# Designing a minibinder for a Vibrio DUF3718 domain-containing protein

Target sequence: MGKIIISLLFLTNLSHANEMVNEYKKLSSDFIVEYIKGSDNAKEIALKQLDVDPSDSAALLRLSISLDDKQCKNIKNYYLELGSENEIQDISRAIIQRRCHFK

Starting binder: MRRRRRRRKRAFSEAEFELLVKAFREMMEELERRFPGNASKFNQANSLIEFYFLEFIERLRDEPELPDEELERRLERFIRRNVERAVRIVRR

Backbone model:
């Protein structure tokens, strides 16, 4: 009984983790391809990922490096709430602050 | 007049594009090997590599096109240094 439950939980967790890595690889590859081309699609990829998971630090970084001047008003409240819990957040904050001239 | 938009000074050649994309995908594969079964740490390390790679791309845009062999050498150095850097940061 316990061996079956443990085995099912392990298989479920491993499959889910593998699917997430594959999804991140695809998004990352697509983002880089579009960025090298100079395509606005790079920004759209970052926005879609952040809509799916607002706490996704990778999506935040992708968005922060894709920002243009028009988006600065829309991101101000998010910038004010942005933490400093890891280097990715620190990098994103610095980019947003510089691009949008925030204090 | 002084406020010029940041313009891309040149498009990448097909050879440059293929080398850049290949190098980035190789880095993703190495990060996957470093963080097997750990989607969170993989994604964190991968996003750092994206950021460092975009800086590399922008510097490359500001330069004349390199011979393919020179670009390959620069990419090899970039990969070696920045994969290790990203892994160290994420493992802290």
């Amino acid at each position: 009984m316990g061996k079956i439950i443990i085995s099912l939980l392990f298989l479920t967790n491993l499959s889910h983790a593998n699917e997430m890595v594959n999804e991140y690889k695809k998004l990352s590859s697509d983002f880089i391809v579009e960025y090298i081309k100079g395509s606005d699609n790079a920004k759209e990829i970052a926005l879609k990922q952040l809509d799916v998971d607002p706490s996704d630090s990778a999506a935040l970084l992708r968005l922060s490096i894709s920002l243009d001047d028009k988006q600065c008003k829309n991101i101000k409240n998010y910038y004010l709430e942005l933490g400093s819990e890891n280097e990715i957040q620190d990098i994103s904050r610095a980019i947003i602050q510089r691009r949008c001239h925030f204090k | 007049m002084r406020r010029r938009r940041r313009r891309r000074k040149r498009a990448f050649s097909e050879a440059e594009f293929e080398l850049l994309v290949k190098a980035f995908r190789e880095m993703m594969e190495e990060l996957e090997r470093r963080f097997p079964g750990n989607a969170s740490k993989f994604n964190q390390a991968n996003s750092l590599i994206e950021f460092y790679f975009l800086e590399f791309i922008e510097r490359l845009r500001d330069e004349p096109e390199l011979p393919d062999e020179e670009l390959e050498r620069r990419l090899e150095r970039f990969i070696r240094r920045n994969v290790e850097r990203a892994v160290r940061i994420v493992r802290r």

Nothing here is measured in a lab: the structures are predicted, and every outcome reflects how a model scores the interface.

## Ser47 to Thr

Q: The starting binder is our template, the best design so far. Its Ser47, in helix 2, rests against the target's Ala58. What happens with Thr there?

A: Predicted binding is stronger, and this variant becomes the template. Thr47 still meets Ala58. It keeps the hydroxyl and adds a methyl group, which probably fills the space a little better.

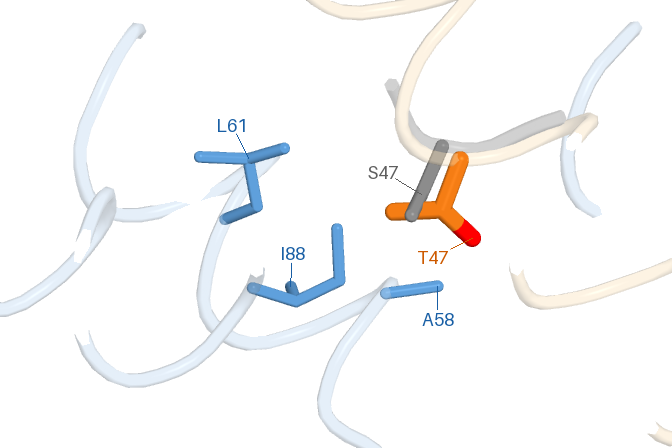
Binder Ser47 to Thr, with the old side chain in gray, the new one in orange, and target Ala58, Leu61 and Ile88 in blue. Throughout, dashed lines are the polar contacts of just the one model drawn; the description keeps to bonds found in a majority of the models.

## Asn43 to Ile, Phe51 to Tyr

Q: In binder helix 2, Asn43 lies against target Tyr24, and Phe51 against target Leu61, Ile65 and Ile95. How do Ile43 and Tyr51 fare?

A: The variant is inferior by the score, so the template stays. Ile43 adds target Met20, but Tyr51 keeps only Ile95. A hydroxyl may be unwelcome in that hydrophobic patch, though either change could be responsible.

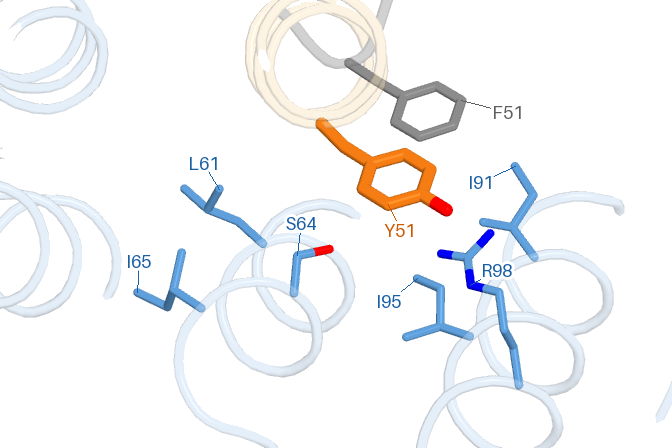
Binder Phe51 to Tyr, with target Leu61, Ile65, Ile91 and Ile95.

## Glu50 to Arg

Q: Binder Glu50, in helix 2, forms a salt bridge with target Arg62, hydrogen-bonds to target Ser28, and touches target Phe31 and Ile32. What does Arg do here?

A: It makes a far poorer predicted binder. Arg50 keeps the Ser28 bond and the hydrophobic contacts, and adds a bond to target Gln49. But it puts a positive charge beside Arg62, and trading attraction for repulsion is the likely cost.

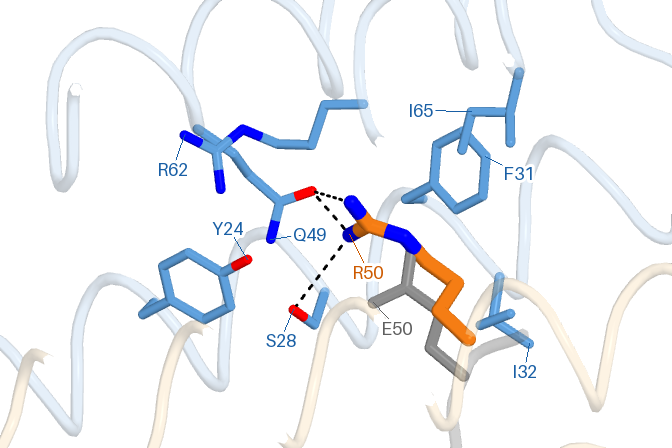
Binder Glu50 to Arg, with target Ser28, Phe31, Ile32, Gln49 and Arg62.

## Arg5 to Gly, Asn43 to Lys

Q: The binder's Arg5, in a loop, has no lasting contact with the target, while its Asn43 touches target Tyr24. What follows from Gly5 and Lys43?

A: By the model, this variant is less likely to bind. Gly5 stays off the interface, while Lys43 keeps Tyr24 and gains a salt bridge with target Asp56. The contacts do not explain the decline.

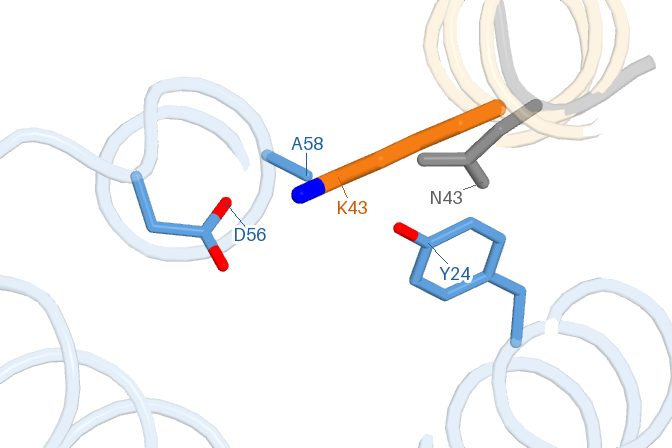
Binder Asn43 to Lys, with target Tyr24, Asp56 and Ala58.

## Ala39 to Tyr, Thr47 to Val

Q: Along binder helix 2, Ala39 touches target Met20 and Thr47 touches target Ala58. What if they become Tyr and Val?

A: Predicted binding is much weaker. Tyr39 adds target Val21, and Val47 adds target Leu61 and Ile88, yet binder Phe42 loses target Tyr24 and binder Glu50 loses target Ile32. The large ring may displace its neighbors, and the missing hydroxyl at 47 may also matter.

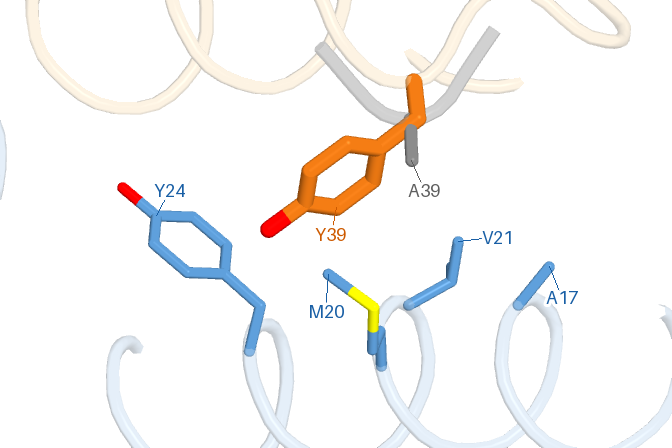
Binder Ala39 to Tyr, with target Ala17, Met20, Val21 and Tyr24.

## Phe42 to Met, Leu54 to Lys

Q: In binder helix 2, Phe42 covers target Val21, Tyr24 and Lys25, and Leu54 sits among target Phe31, Ile32, Tyr35 and Ile65. How do Met42 and Lys54 compare?

A: They are far inferior by the score. Met42 holds only Val21. Lys54 keeps Tyr35 and Ile65 but brings its charge near target Arg99. Both the lost ring and the repulsion plausibly hurt.

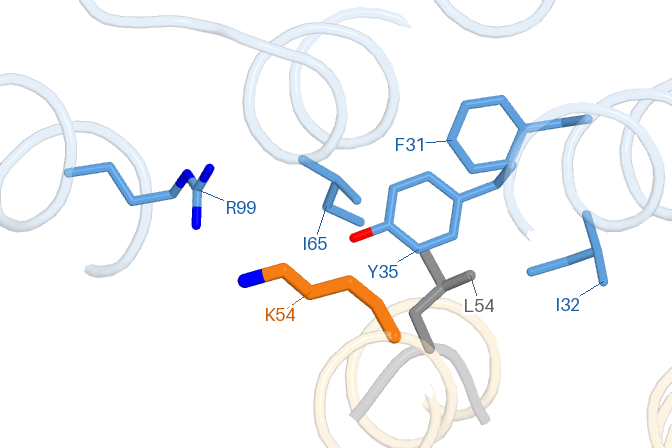
Binder Leu54 to Lys, with target Phe31, Ile32, Tyr35, Ile65 and Arg99.

## Asn43 to Leu, Glu58 to Arg

Q: Binder Asn43 leans on target Tyr24, and binder Glu58, farther along helix 2, lies against target Tyr35 and hydrogen-bonds to it. What comes of Leu43 and Arg58?

A: The result is a poorer predicted binder. Leu43 keeps Tyr24, while Arg58 only brushes target Tyr35 and Arg99, and binder residues 32, 39 and 42 shed contacts. Ile, Lys and Leu at 43 all accompany declines, so Asn may suit the site, though none is tested alone.

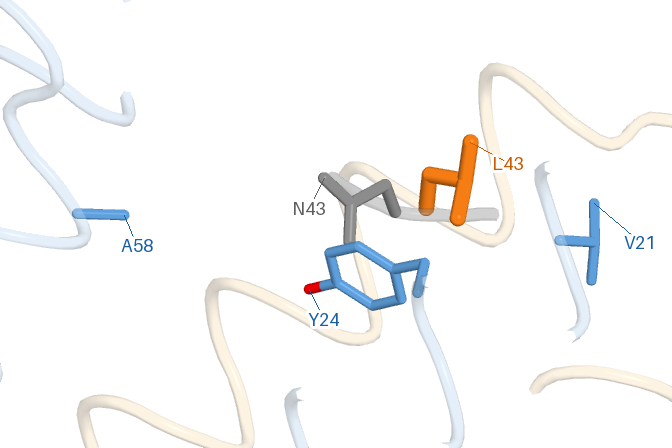
Binder Asn43 to Leu, with target Val21, Tyr24 and Ala58.

## Arg6 to Pro, Gln44 to His

Q: Binder Arg6, in a loop, makes no persistent target contact, and binder Gln44, in helix 2, just grazes target Ile88. What about Pro6 and His44?

A: The variant is superior by the score and takes over as the template. His44 settles against Ile88, and binder Ala39 gains target Tyr24, although binder Phe51 loses target Ile95. The flat ring probably covers Ile88 better, but Pro6, still off the interface, could contribute indirectly.

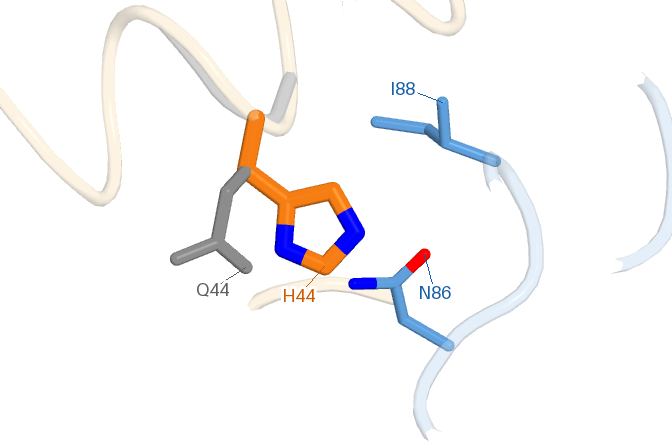
Binder Gln44 to His, with target Asn86 and Ile88.

## Phe17 to Tyr, Phe42 to Glu

Q: Binder Phe17, in helix 1, contacts target Val33, Ile36 and Lys37, while binder Phe42 spans target Val21, Tyr24 and Lys25. What is the effect of Tyr17 and Glu42?

A: The model finds this variant much less likely to bind. Tyr17 loses Val33, and Glu42 gives up the ring's packing for a salt bridge with Lys25. An exposed charge pair is probably a poor substitute for buried hydrophobic surface, though Tyr17 may share the blame.

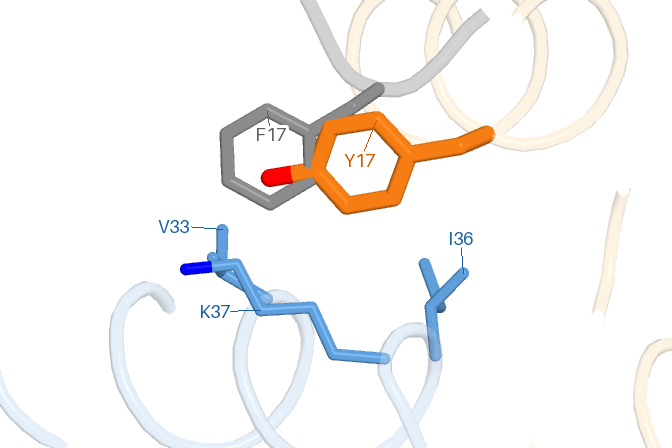
Binder Phe17 to Tyr, with target Val33, Ile36 and Lys37.

## Leu20 to Ile, Leu54 to Glu

Q: Binder Leu20, in helix 1, touches target Ile36, and binder Leu54 touches target Phe31, Ile32, Tyr35 and Ile65. Where do Ile20 and Glu54 take us?

A: To much weaker predicted binding. Ile20 keeps its contact. Glu54 hydrogen-bonds to Tyr35 and still meets Ile65, but loses Phe31 and Ile32. Taken with Lys54, this suggests that the hydrophobic site resists charge of either sign, although both come with a second change.

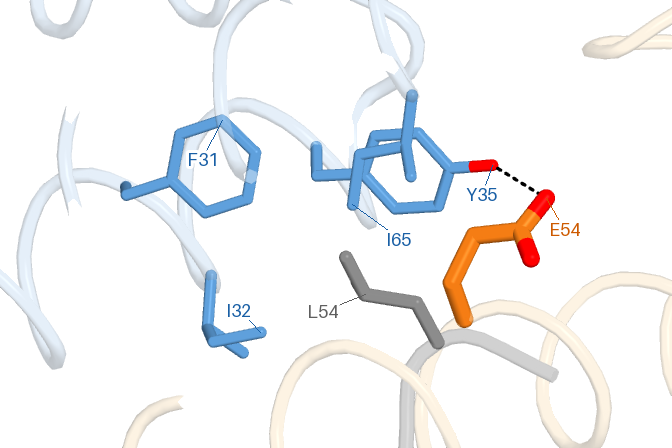
Binder Leu54 to Glu, with target Phe31, Ile32, Tyr35 and Ile65.

## Met28 to Trp, Ala39 to Tyr

Q: Binder Met28, in helix 1, rests on target Lys25, and binder Ala39 on target Met20 and Tyr24. How do Trp28 and Tyr39 do?

A: By the score, the pair is greatly inferior. Trp28 keeps Lys25, Tyr39 trades Met20 for target Val21, and binder Glu32 loses Val21. Both variants with Tyr39 fall sharply, which points to crowding there without clearing Trp28.

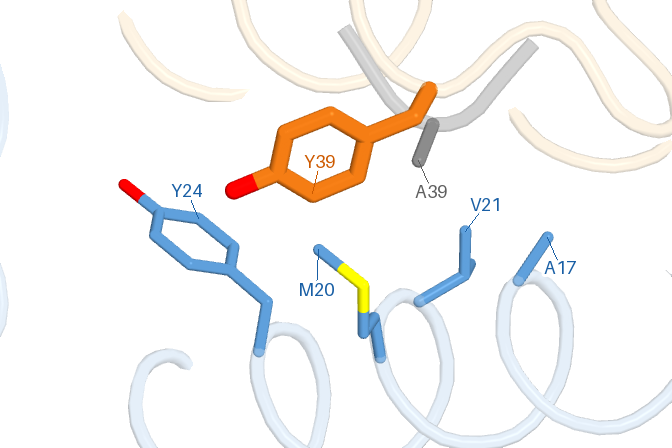
Binder Ala39 to Tyr, with target Ala17, Met20, Val21 and Tyr24.

## Ala39 to Val, Phe51 to Trp

Q: In the template, binder Ala39 meets target Met20 and Tyr24, and binder Phe51 meets target Ile65 and Ile91. What happens with Val39 and Trp51?

A: Predicted binding is about the same, and the template stands. Val39 adds target Ala17, while Trp51 trades Ile65 for target Leu61. Both sites seem to accept some extra hydrophobic bulk, unless opposite effects cancel.

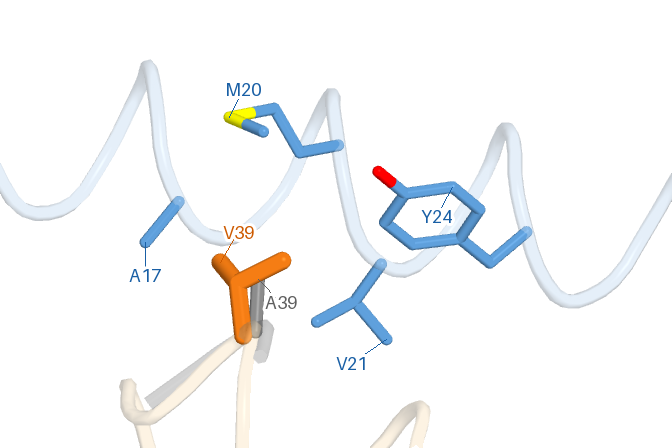
Binder Ala39 to Val, with target Ala17, Met20, Val21 and Tyr24.

## Gly37 to Arg, Glu58 to Ile

Q: Binder Gly37, in a loop, skims target Ala17, and binder Glu58 hydrogen-bonds to target Tyr35. What do Arg37 and Ile58 bring?

A: The score is essentially level, so neither is kept. Arg37 reaches target Leu14, while Ile58 loses the hydrogen bond and scarcely meets Tyr35. That bond may be dispensable, or the new contact may offset its loss.

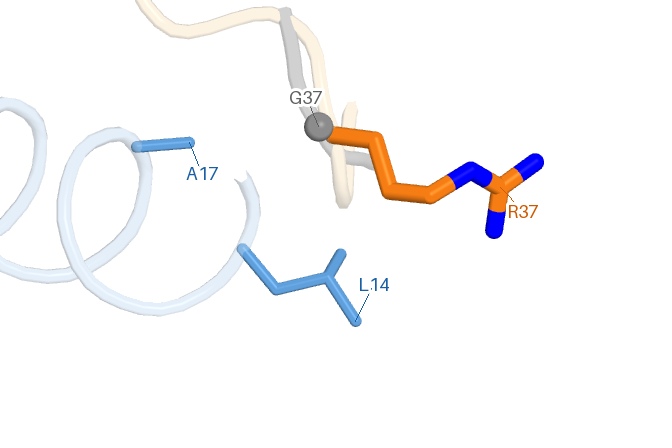
Binder Gly37 to Arg, with target Leu14 and Ala17.

## Phe42 to Leu, Phe53 to Met

Q: In binder helix 2, Phe42 lies across target Val21, Tyr24 and Lys25, and Phe53 touches target Ile32. How do Leu42 and Met53 fare?

A: This is a much poorer predicted binder. Met53 keeps Ile32, but Leu42 hardly reaches Val21, and binder Glu32 and Ala39 lose contacts too. Met, Glu and Leu at 42 all accompany large drops, suggesting that the broad ring anchors this region, though each has a partner change.

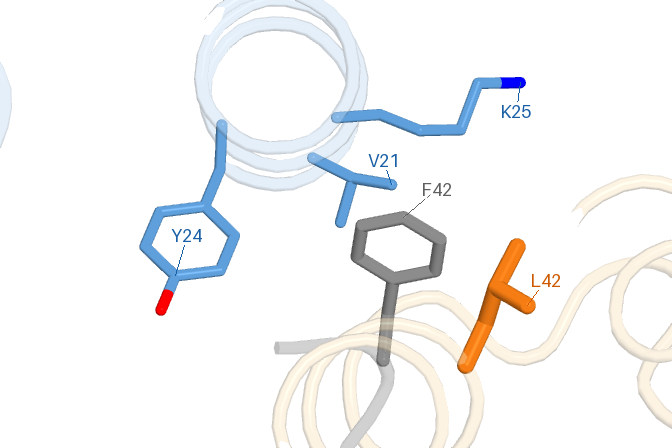
Binder Phe42 to Leu, with target Val21, Tyr24 and Lys25.

## Thr47 to Ile, Tyr52 to Phe

Q: Binder Thr47 now touches target Ala58 and Ile88, while binder Tyr52, also in helix 2, has no consistent target contact. What if they become Ile and Phe?

A: Binding is less likely, by the model. Ile47 keeps both contacts and Phe52 gains none, but binder Leu48 loses Ile88 and binder Ala39 loses target Tyr24. As with Val47, the missing hydroxyl may matter, though Phe52 could also affect the binder's fold.

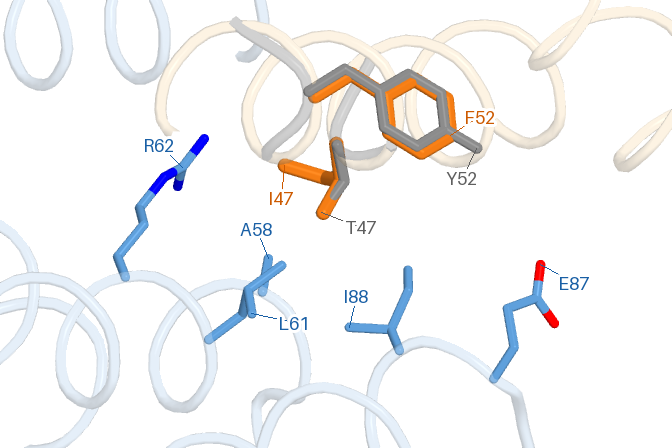
Binder Thr47 to Ile and Tyr52 to Phe, with target Ala58, Leu61, Arg62, Glu87 and Ile88.

## Leu54 to Thr, Ile89 to Arg

Q: Binder Leu54 contacts target Phe31, Ile32, Tyr35 and Ile65, and binder Ile89, in helix 3, only grazes target Glu87. What results from Thr54 and Arg89?

A: Predicted binding is stronger, making this the new template. Arg89 forms a salt bridge with Glu87, a plausible source of the gain, though it is not tested alone. Thr54 keeps only Tyr35 and Ile65, as Lys and Glu do, so their charge or length may explain those drops better than the lost contacts.

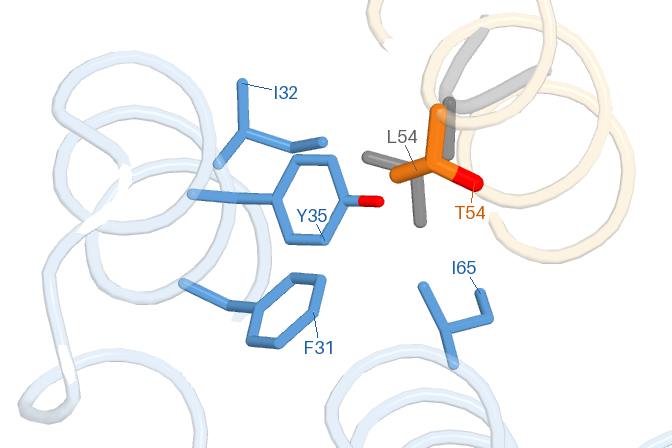
Binder Leu54 to Thr, with target Phe31, Ile32, Tyr35 and Ile65.

## What the target wants

The best design carries Arg6 to Pro, Gln44 to His, Ser47 to Thr, Leu54 to Thr and Ile89 to Arg. It is far superior to the start by the score, and the model is confident in its interface.

Final binder: MRRRRPRRKRAFSEAEFELLVKAFREMMEELERRFPGNASKFNHANTLIEFYFTEFIERLRDEPELPDEELERRLERFIRRNVERAVRRVRR

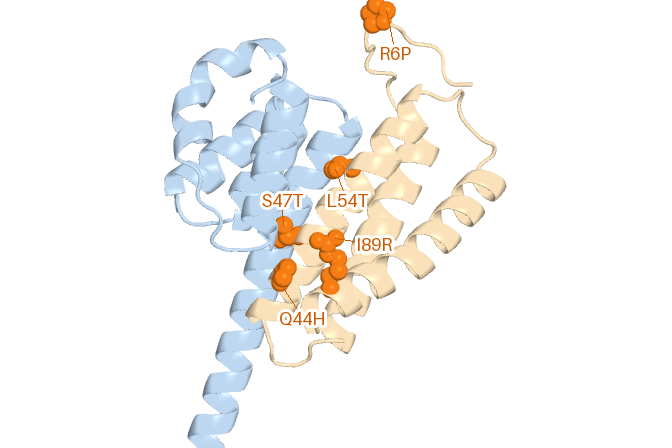
The final complex, with the target in pale blue, the binder in pale orange, and side chains that differ from the start as orange spheres.

The predictions favor a hydrophobic face built on binder helices 1 and 2. Binder Phe42 covers target Val21, Tyr24 and Lys25, and a large hydrophobic ring at binder position 51 meets the patch around target Ile91. Binder Phe12, Phe17, Leu20, Phe24 and Phe53 together cover target Ile32, Val33 and Ile36, though their individual worth is untested.

Between these anchors, the model prefers modest side chains on the binder: Ala or Val at 39, Asn at 43, Thr at 47, and an uncharged residue at 54. It also favors complementary charge, most clearly binder Glu50 facing target Arg62. The best design adds binder Arg89 and His44 against target Glu87, through a salt bridge and a hydrogen bond.

The predictions argue against a positive charge at binder position 50 and, less directly, against any charge at 54, a bulky ring at 39, or losing the ring at 42. A new salt bridge or extra contact does not ensure stronger predicted binding, especially when the surrounding packing comes loose.